Scientist: The target is a DUF732 domain-containing protein from Actinomycetes: MRRHATTVAVLLAAGLALAGCSNSSDTADAKPSPSKTVDKKETFLTAARAAGFKSWIEKPPSDDELADFPSEWCTALNEGHSVDWLFNEGGLYPYGTDWGTKKPEAYQLLVMGVKVYCPKHEGQVKEELRATGEY

The starting design is a 91-residue minibinder: NSIIEEIIDILEFITEEVLLLIANRAENGDDDDDFIFEALRIYASIINIIEQIIDEKFAKDKELRKILKEKYSDASQRIGKQVWFYFFNHD

Predicted structure:
Amino acid sequence: MRRHATTVAVLLAAGLALAGCSNSSDTADAKPSPSKTVDKKETFLTAARAAGFKSWIEKPPSDDELADFPSEWCTALNEGHSVDWLFNEGGLYPYGTDWGTKKPEAYQLLVMGVKVYCPKHEGQVKEELRATGEY
Amino acid sequence: NSIIEEIIDILEFITEEVLLLIANRAENGDDDDDFIFEALRIYASIINIIEQIIDEKFAKDKELRKILKEKYSDASQRIGKQVWFYFFNHD
């Protein structure tokens, strides 16, 4: 049993070390990686699930239920709407048929979505959240 | 019980390694969002494996599965709070 735990730890350390030092240093494509825009959906969903929201323990949303929120938030922010509008008049509070979020969780999810999909609005969103004190 | 303890030990170890990785990157003051997202992808892959083990090994014990899933949700919330701290405080 301890061999398996040690093996997992070694693989994690080796994986991180390999990513840092073995980067196939002579790879012909040494240019910076392509933009993360190709993986926005997966990046957002991964971060959202890593947040460990207690509201999602019993009835988590599906990937499809979560996936559209960041683009809709960003569209509304592009149109000049506030965070308060998003979560009230805009009807873009993150919940669904069988799942929901508490306000602090929803703000965390919003910042993740904005950071991934429309980072130009991140400053505005953070300033508005700081003004509420509810994050 | 021995398998349960090993799962919890692995989860705690991985959680601490991810937290340490995030903390070390914050010290650089660079815009390391890509690195933090990569650490979250690695964590998510390991959690996915743990969930598969729980579902396969403890399929008939719903109460134990719930307890184990709450354990990994608590670990994930620690990581999420640290990620939130860095994302919210790094402009």
């Amino acid at each position: 049993m301890r061999r398996h735990a040690t093996t997992v730890a070694v693989l994690l350390a080796a994986g991180l070390a390999l990513a840092g030092c073995s980067n196939s240093s002579d790879t012909a494509d040494a240019k910076p990686s392509p933009s993360k825009t190709v993986d926005k959906k997966e990046t957002f969903l991964t971060a959202a699930r890593a947040a460990g929201f207690k509201s999602w323990i019993e009835k988590p949303p599906s990937d499809d239920e979560l996936a559209d929120f960041p683009s809709e938030w960003c569209t509304a922010l592009n149109e000049g709407h506030s965070v308060d509008w998003l979560f009230n008049e805009g009807g873009l509070y993150p919940y669904g048929t069988d799942w929901g979020t508490k306000k602090p969780e929803a703000y965390q999810l919003l910042v993740m979505g904005v950071k991934v999909y429309c980072p130009k609005h991140e400053g505005q969103v953070k300033e508005e959240l700081r003004a509420t004190g509810e994050y | 019980n021995s398998i349960i303890e090993e799962i919890i030990d692995i989860l705690e170890f991985i959680t601490e390694e991810v937290l340490l990785l995030i903390a070390n990157r914050a010290e650089n003051g660079d815009d390391d969002d890509d690195f933090i997202f990569e650490a979250l992808r690695i964590y998510a892959s390991i959690i996915n494996i743990i969930e598969q083990i729980i579902d396969e090994k403890f399929a008939k014990d719903k109460e134990l599965r719930k307890i184990l899933k709450e354990k990994y949700s608590d670990a994930s919330q620690r990581i999420g709070k640290q990620v939130w701290f860095y994302f919210f405080n790094h402009d």

Where do they meet?

Colleague: On a mostly helical surface. Binder helix 1 lies against target Val8 and Leu12, helix 2 covers Thr43, Ala47 and Ala50, and helix 3 runs from Ile57 past Val111 to Tyr135. All structures and outcomes here are computed predictions rather than measurements.

Scientist: What do the binder substitutions R41V, Q77E and F88Y do?

Colleague: The design ranks far lower, so the start remains the incumbent. Originally, binder Arg41 hydrogen-bonds to target Thr43, Gln77 touches Lys54, and Phe88 nestles among Lys126, Leu129, Arg130 and Tyr135. The variant cannot be placed reliably, leaving the cause unclear.

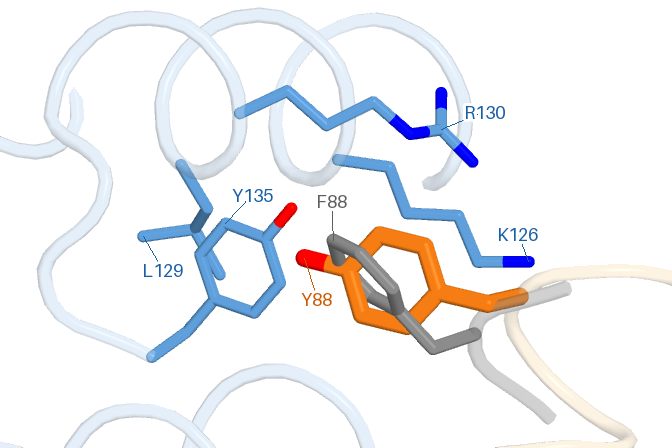
F88Y overlaid on the earlier pose near target Lys126, Leu129, Arg130 and Tyr135, with the old side chain gray, the new orange and target residues blue. Dashes in these pictures mark polar contacts in a single prediction; the text goes by what most predictions agree on, which may be fewer bonds.

Scientist: And W84F with F88M, on helix 3?

Colleague: It is a far better predicted binder and becomes the incumbent. Binder Phe84 keeps tryptophan's contacts with target Gln108, Val111 and Tyr135 and adds Tyr107. Met88 gives up target Leu129 but retains Lys126, Tyr135 and the backbone hydrogen bond to Arg130. Binder Phe87 also gains target Val111. Slimmer hydrophobic side chains may seat this helix better, though neither substitution can be credited alone.

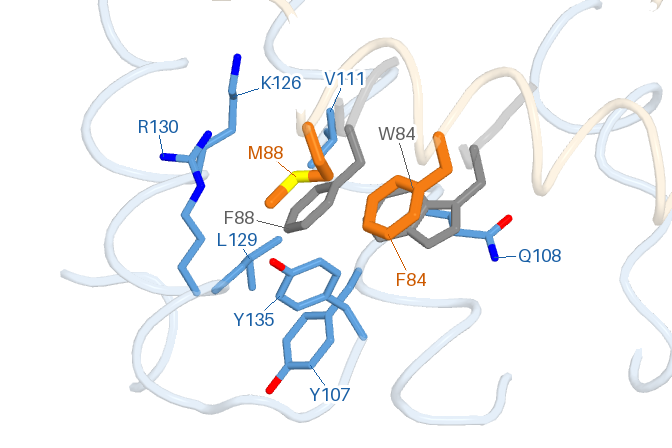
W84F and F88M with target Tyr107, Val111, Lys126 and Tyr135.

Scientist: What about F84V and F87Q?

Colleague: Predicted binding is far worse. Both binder rings, which lay against target Val111, are gone, and no dependable arrangement emerges. Short valine and polar glutamine probably cover that patch poorly.

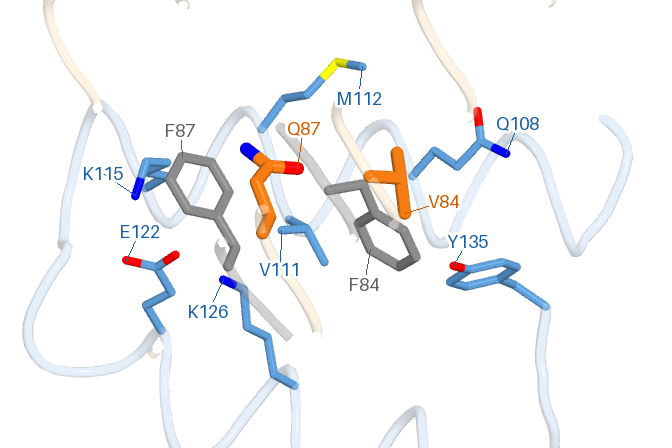
F84V and F87Q near target Val111, Lys115 and Tyr135.

Scientist: How does I53L with M88K fare?

Colleague: The modelled interaction gets much weaker. Binder position 53 loses a marginal touch on target Thr7. Lys88 keeps target Tyr135 and the backbone bond to Arg130 but stops packing against Lys126, while binder Phe87 loses Val111. A positive charge may be unwelcome between two basic target residues.

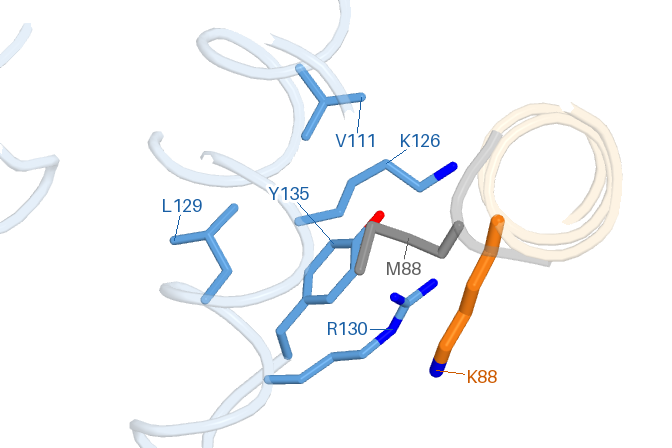
M88K among target Lys126, Arg130 and Tyr135.

Scientist: Suppose helix 1 takes I3K and F13L.

Colleague: The ranking hardly moves, and the incumbent stays. Binder position 3 makes no lasting contact either way. Leu13 meets target Val8, whereas phenylalanine grazed Leu12 and Leu16, apparently an even hydrophobic trade.

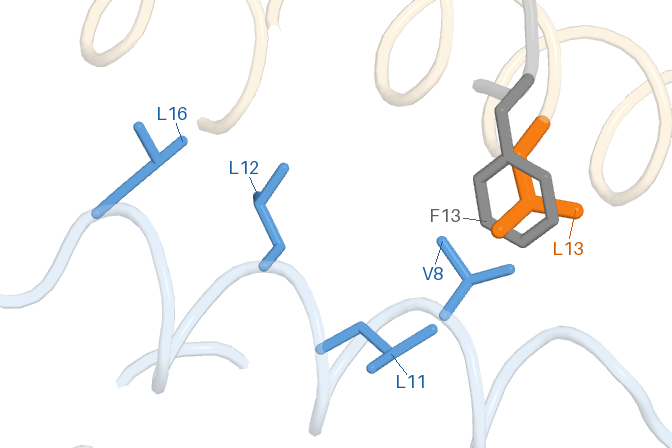
F13L beside target Val8, Leu12 and Leu16.

Scientist: And F13I, F37L and R41H together?

Colleague: That is a poorer predicted binder. On helix 2, Phe37 spanned target Thr43, Ala47 and Val116, but leucine reaches only Thr43. Binder Ile13 has no stable partner, and the binder shifts. His41 keeps arginine's contact with target Thr46 and adds a hydrogen bond, which seemingly cannot make up for the lost packing.

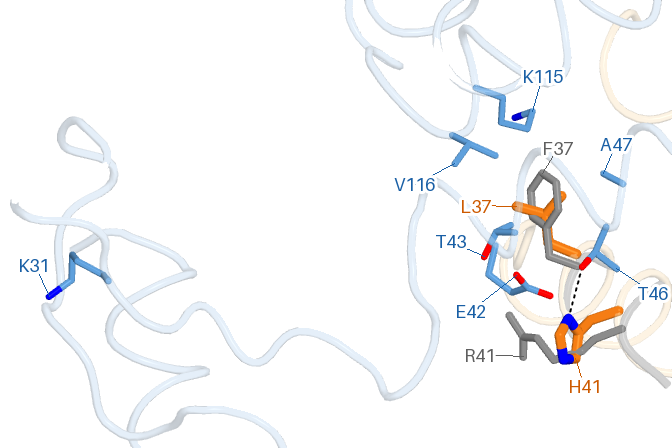
F37L and R41H with target Thr43, Thr46, Ala47 and Val116.

Scientist: What comes of I10L, L21Y and I50S?

Colleague: It ranks far lower, with no trustworthy placement. In the incumbent, Ile10 rests on target Val8 and Leu11, Ile50 brushes Leu11, and Leu21 is off the interface. Serine might undermine the binder's own hydrophobic packing, but the contacts cannot settle that.

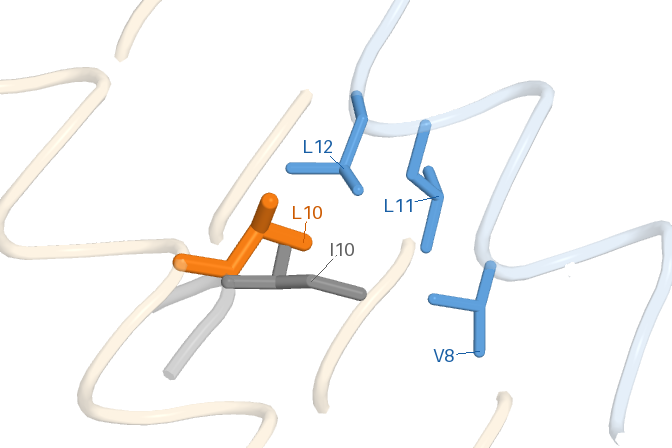
I10L overlaid on the earlier pose beside target Val8, Leu11 and Leu12.

Scientist: How about E38L, I46F and M88Y?

Colleague: This design is predicted to bind much worse. Binder position 38 stays out of contact, and Phe46 meets target Leu12 where isoleucine grazed Leu11. Tyr88 lies against target Arg130 and Tyr135 but loses Lys126 and the backbone hydrogen bond. Both designs with Tyr88 fall sharply, suggesting a poor fit, though each carries other substitutions.

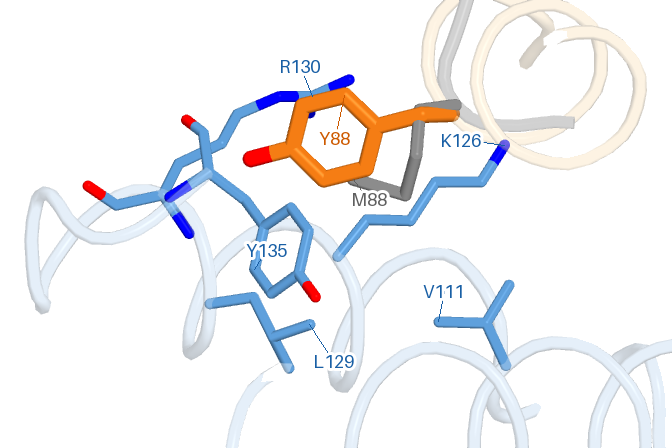
M88Y near target Lys126, Arg130 and Tyr135.

Scientist: What do L21K and R25M change?

Colleague: The modelled interaction is essentially unchanged, so neither is kept. These helix 1 positions engage the target neither before nor after. A salt bridge appears between binder Glu70 and target Lys54, without evident benefit.

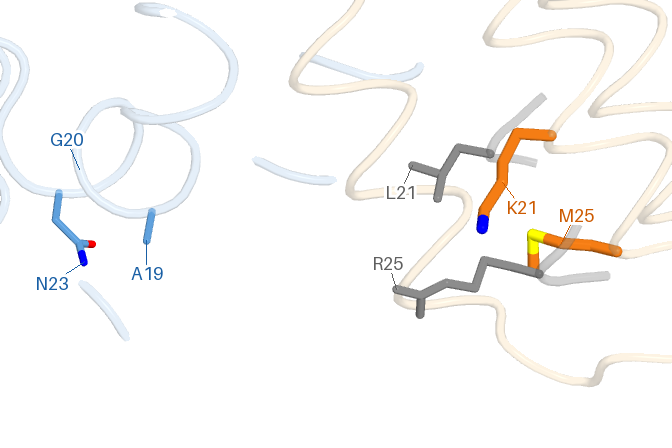
L21K and R25M with target Ala19, Gly20 and Asn23.

Scientist: And I10Y with I42M?

Colleague: It ranks about level, leaving the incumbent in place. Binder Tyr10 loses isoleucine's hold on target Val8 and Leu11, and Met42 only skims Gly15 where isoleucine met Leu18. Those hydrophobic contacts appear dispensable.

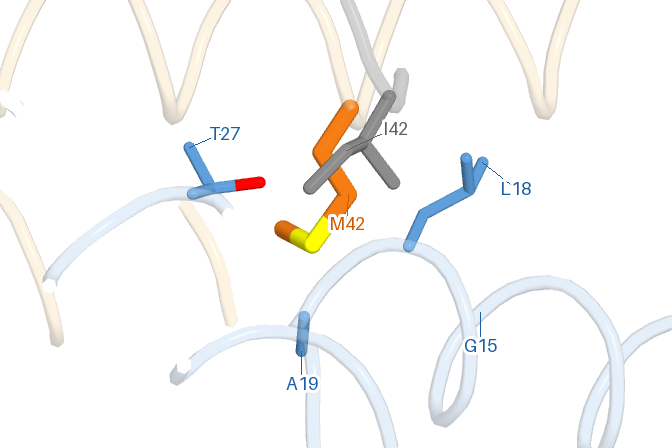
I42M near target Gly15 and Leu18.

Scientist: What happens with F13E and D91N?

Colleague: The result is a far poorer predicted binder whose position is uncertain. Binder Phe13 lightly touched target Leu12 and Leu16, and terminal Asp91 lightly touched Glu122 and Lys126. Placing a charge beside leucines could be costly, as could removing one near lysine.

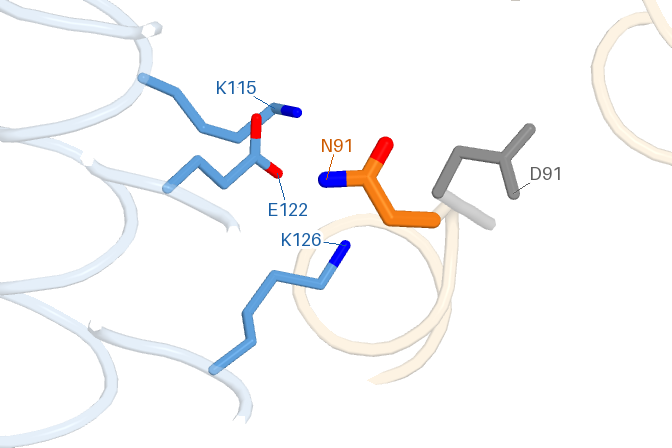
D91N overlaid on the earlier pose near target Lys115, Glu122 and Lys126.

Scientist: What about N28K and G80M?

Colleague: The design ranks higher, and both carry forward. Binder position 28 remains off the interface. On helix 3, Gly80 scarcely reached target Ala51 and Gln108, whereas methionine packs against Ala51 and Met112. Nearby, binder Gln77 trades target Lys54 for hydrogen bonds to Gln108 and the Ala51 backbone. Methionine plausibly fills a gap and steadies the helix, although its effect is not isolated.

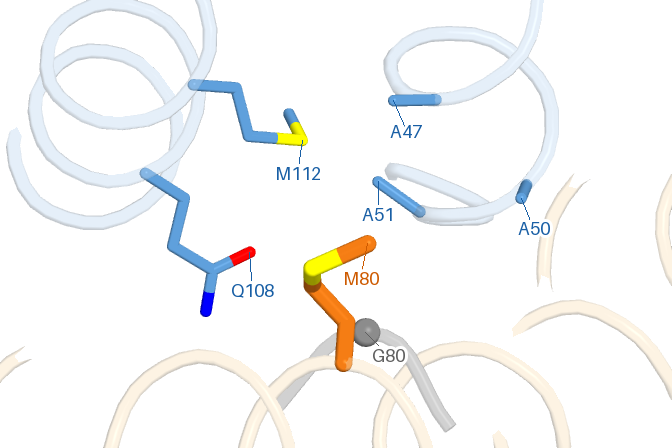
G80M with target Ala51, Gln108 and Met112.

Scientist: And L40V with R41P, on helix 2?

Colleague: The modelled interaction becomes far weaker. Binder Leu40 covered target Ala47 and Ala50, but valine reaches only Ala47, and Pro41 loses arginine's contact with Thr46. The binder shifts, gaining some helix 3 contacts while losing packing against target Leu12 and Lys115. Proline lacks a backbone amide hydrogen and probably distorts the helix.

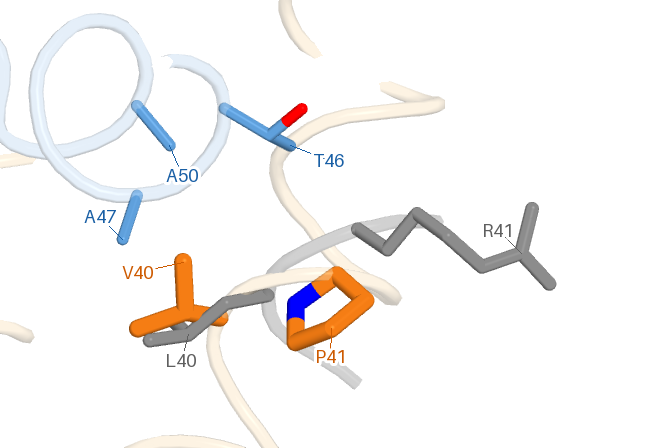
L40V and R41P beside target Thr46, Ala47 and Ala50.

Scientist: How do D34S and K69R compare?

Colleague: Predicted binding is about the same, and neither is adopted. Binder position 34 has no regular partner in either form. Arg69 only brushes target Ile57, where lysine packed, so that contact seems to matter little.

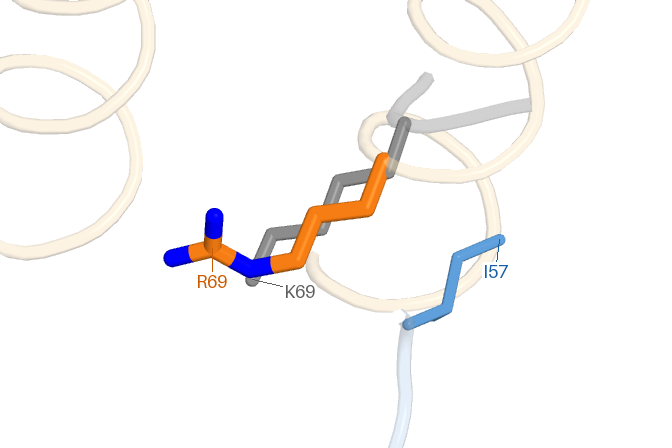
K69R beside target Ile57.

Scientist: What of A44L, I50L and K57E?

Colleague: This design is predicted to bind better and takes over as incumbent. On helix 2, Ala44 touched only target Ala50, while leucine also reaches Thr46 and Arg49. Binder position 50 stays out of contact, position 57 loses a faint touch on target His4, and Met80 gains Gln108. Leu44's wider coverage is the likeliest explanation, but the three substitutions come together.

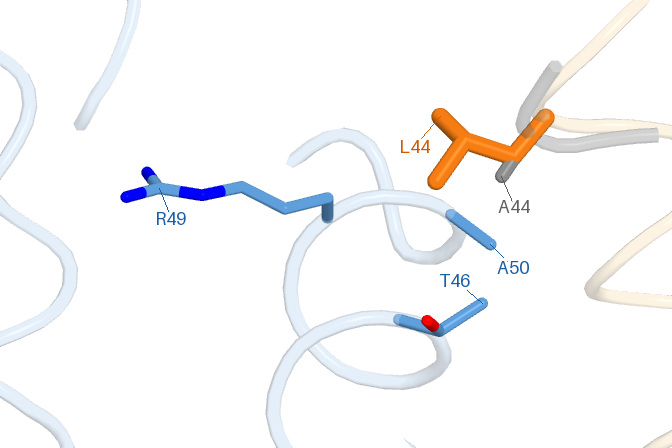
A44L with target Thr46, Arg49 and Ala50.

Scientist: And E6L, K71A and H90S?

Colleague: The rank holds roughly steady, so the incumbent remains. Binder Leu6 drops glutamate's contact with target His4, Ser90 drops histidine's backbone hydrogen bond to Lys126, and position 71 is uninvolved throughout. Neither lost contact looks essential.

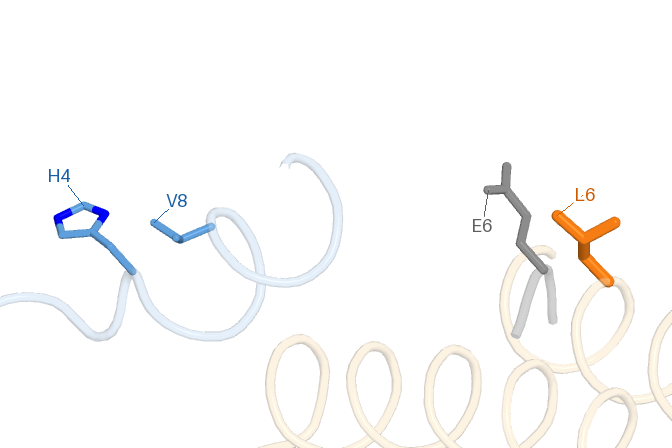
E6L near target His4 and Val8.

Scientist: Which design is best overall?

Colleague: The one carrying W84F, F88M, N28K, G80M, A44L, I50L and K57E. It ranks far higher than the start, with a confidently predicted interface: NSIIEEIIDILEFITEEVLLLIANRAEKGDDDDDFIFEALRIYLSIINILEQIIDEEFAKDKELRKILKEKYSDASQRIMKQVFFYFMNHD

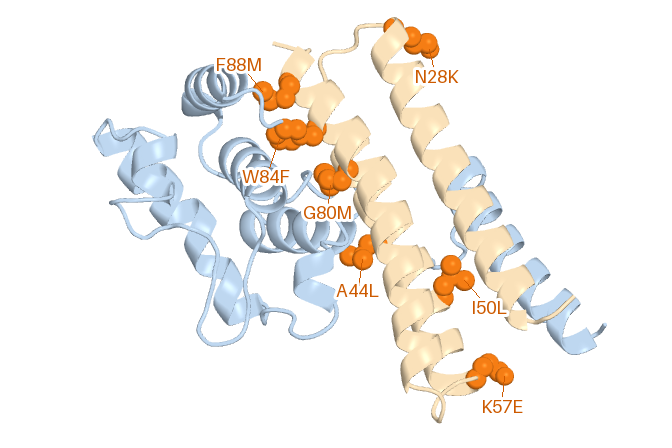
The final complex, with the target pale blue, the binder pale orange and side chains differing from the start as orange spheres.

Scientist: So what does this target want from a binder?

Colleague: The predictions favor fitted hydrophobic side chains along binder helices 2 and 3. On helix 2, aromatic Phe37 and aliphatic Leu40 and Leu44 cover the target from Thr43 to Ala50. On helix 3, Met80 reaches target Ala51 and Met112, the rings of Phe84 and Phe87 share Val111, and flexible Met88 meets Lys126 and Tyr135. Polar contacts accompany them: binder Gln77 hydrogen-bonds to target Gln108, and Asp33 and Asp91 pair with Lys115 and Lys126.

Helix 1 tolerates several substitutions, though a charge at binder position 13 is suspect. The predictions also argue against smaller side chains at binder positions 37 and 40, proline at 41, losing the rings at 84 and 87, and lysine or tyrosine at 88. Since every design combines substitutions, each preference remains an inference.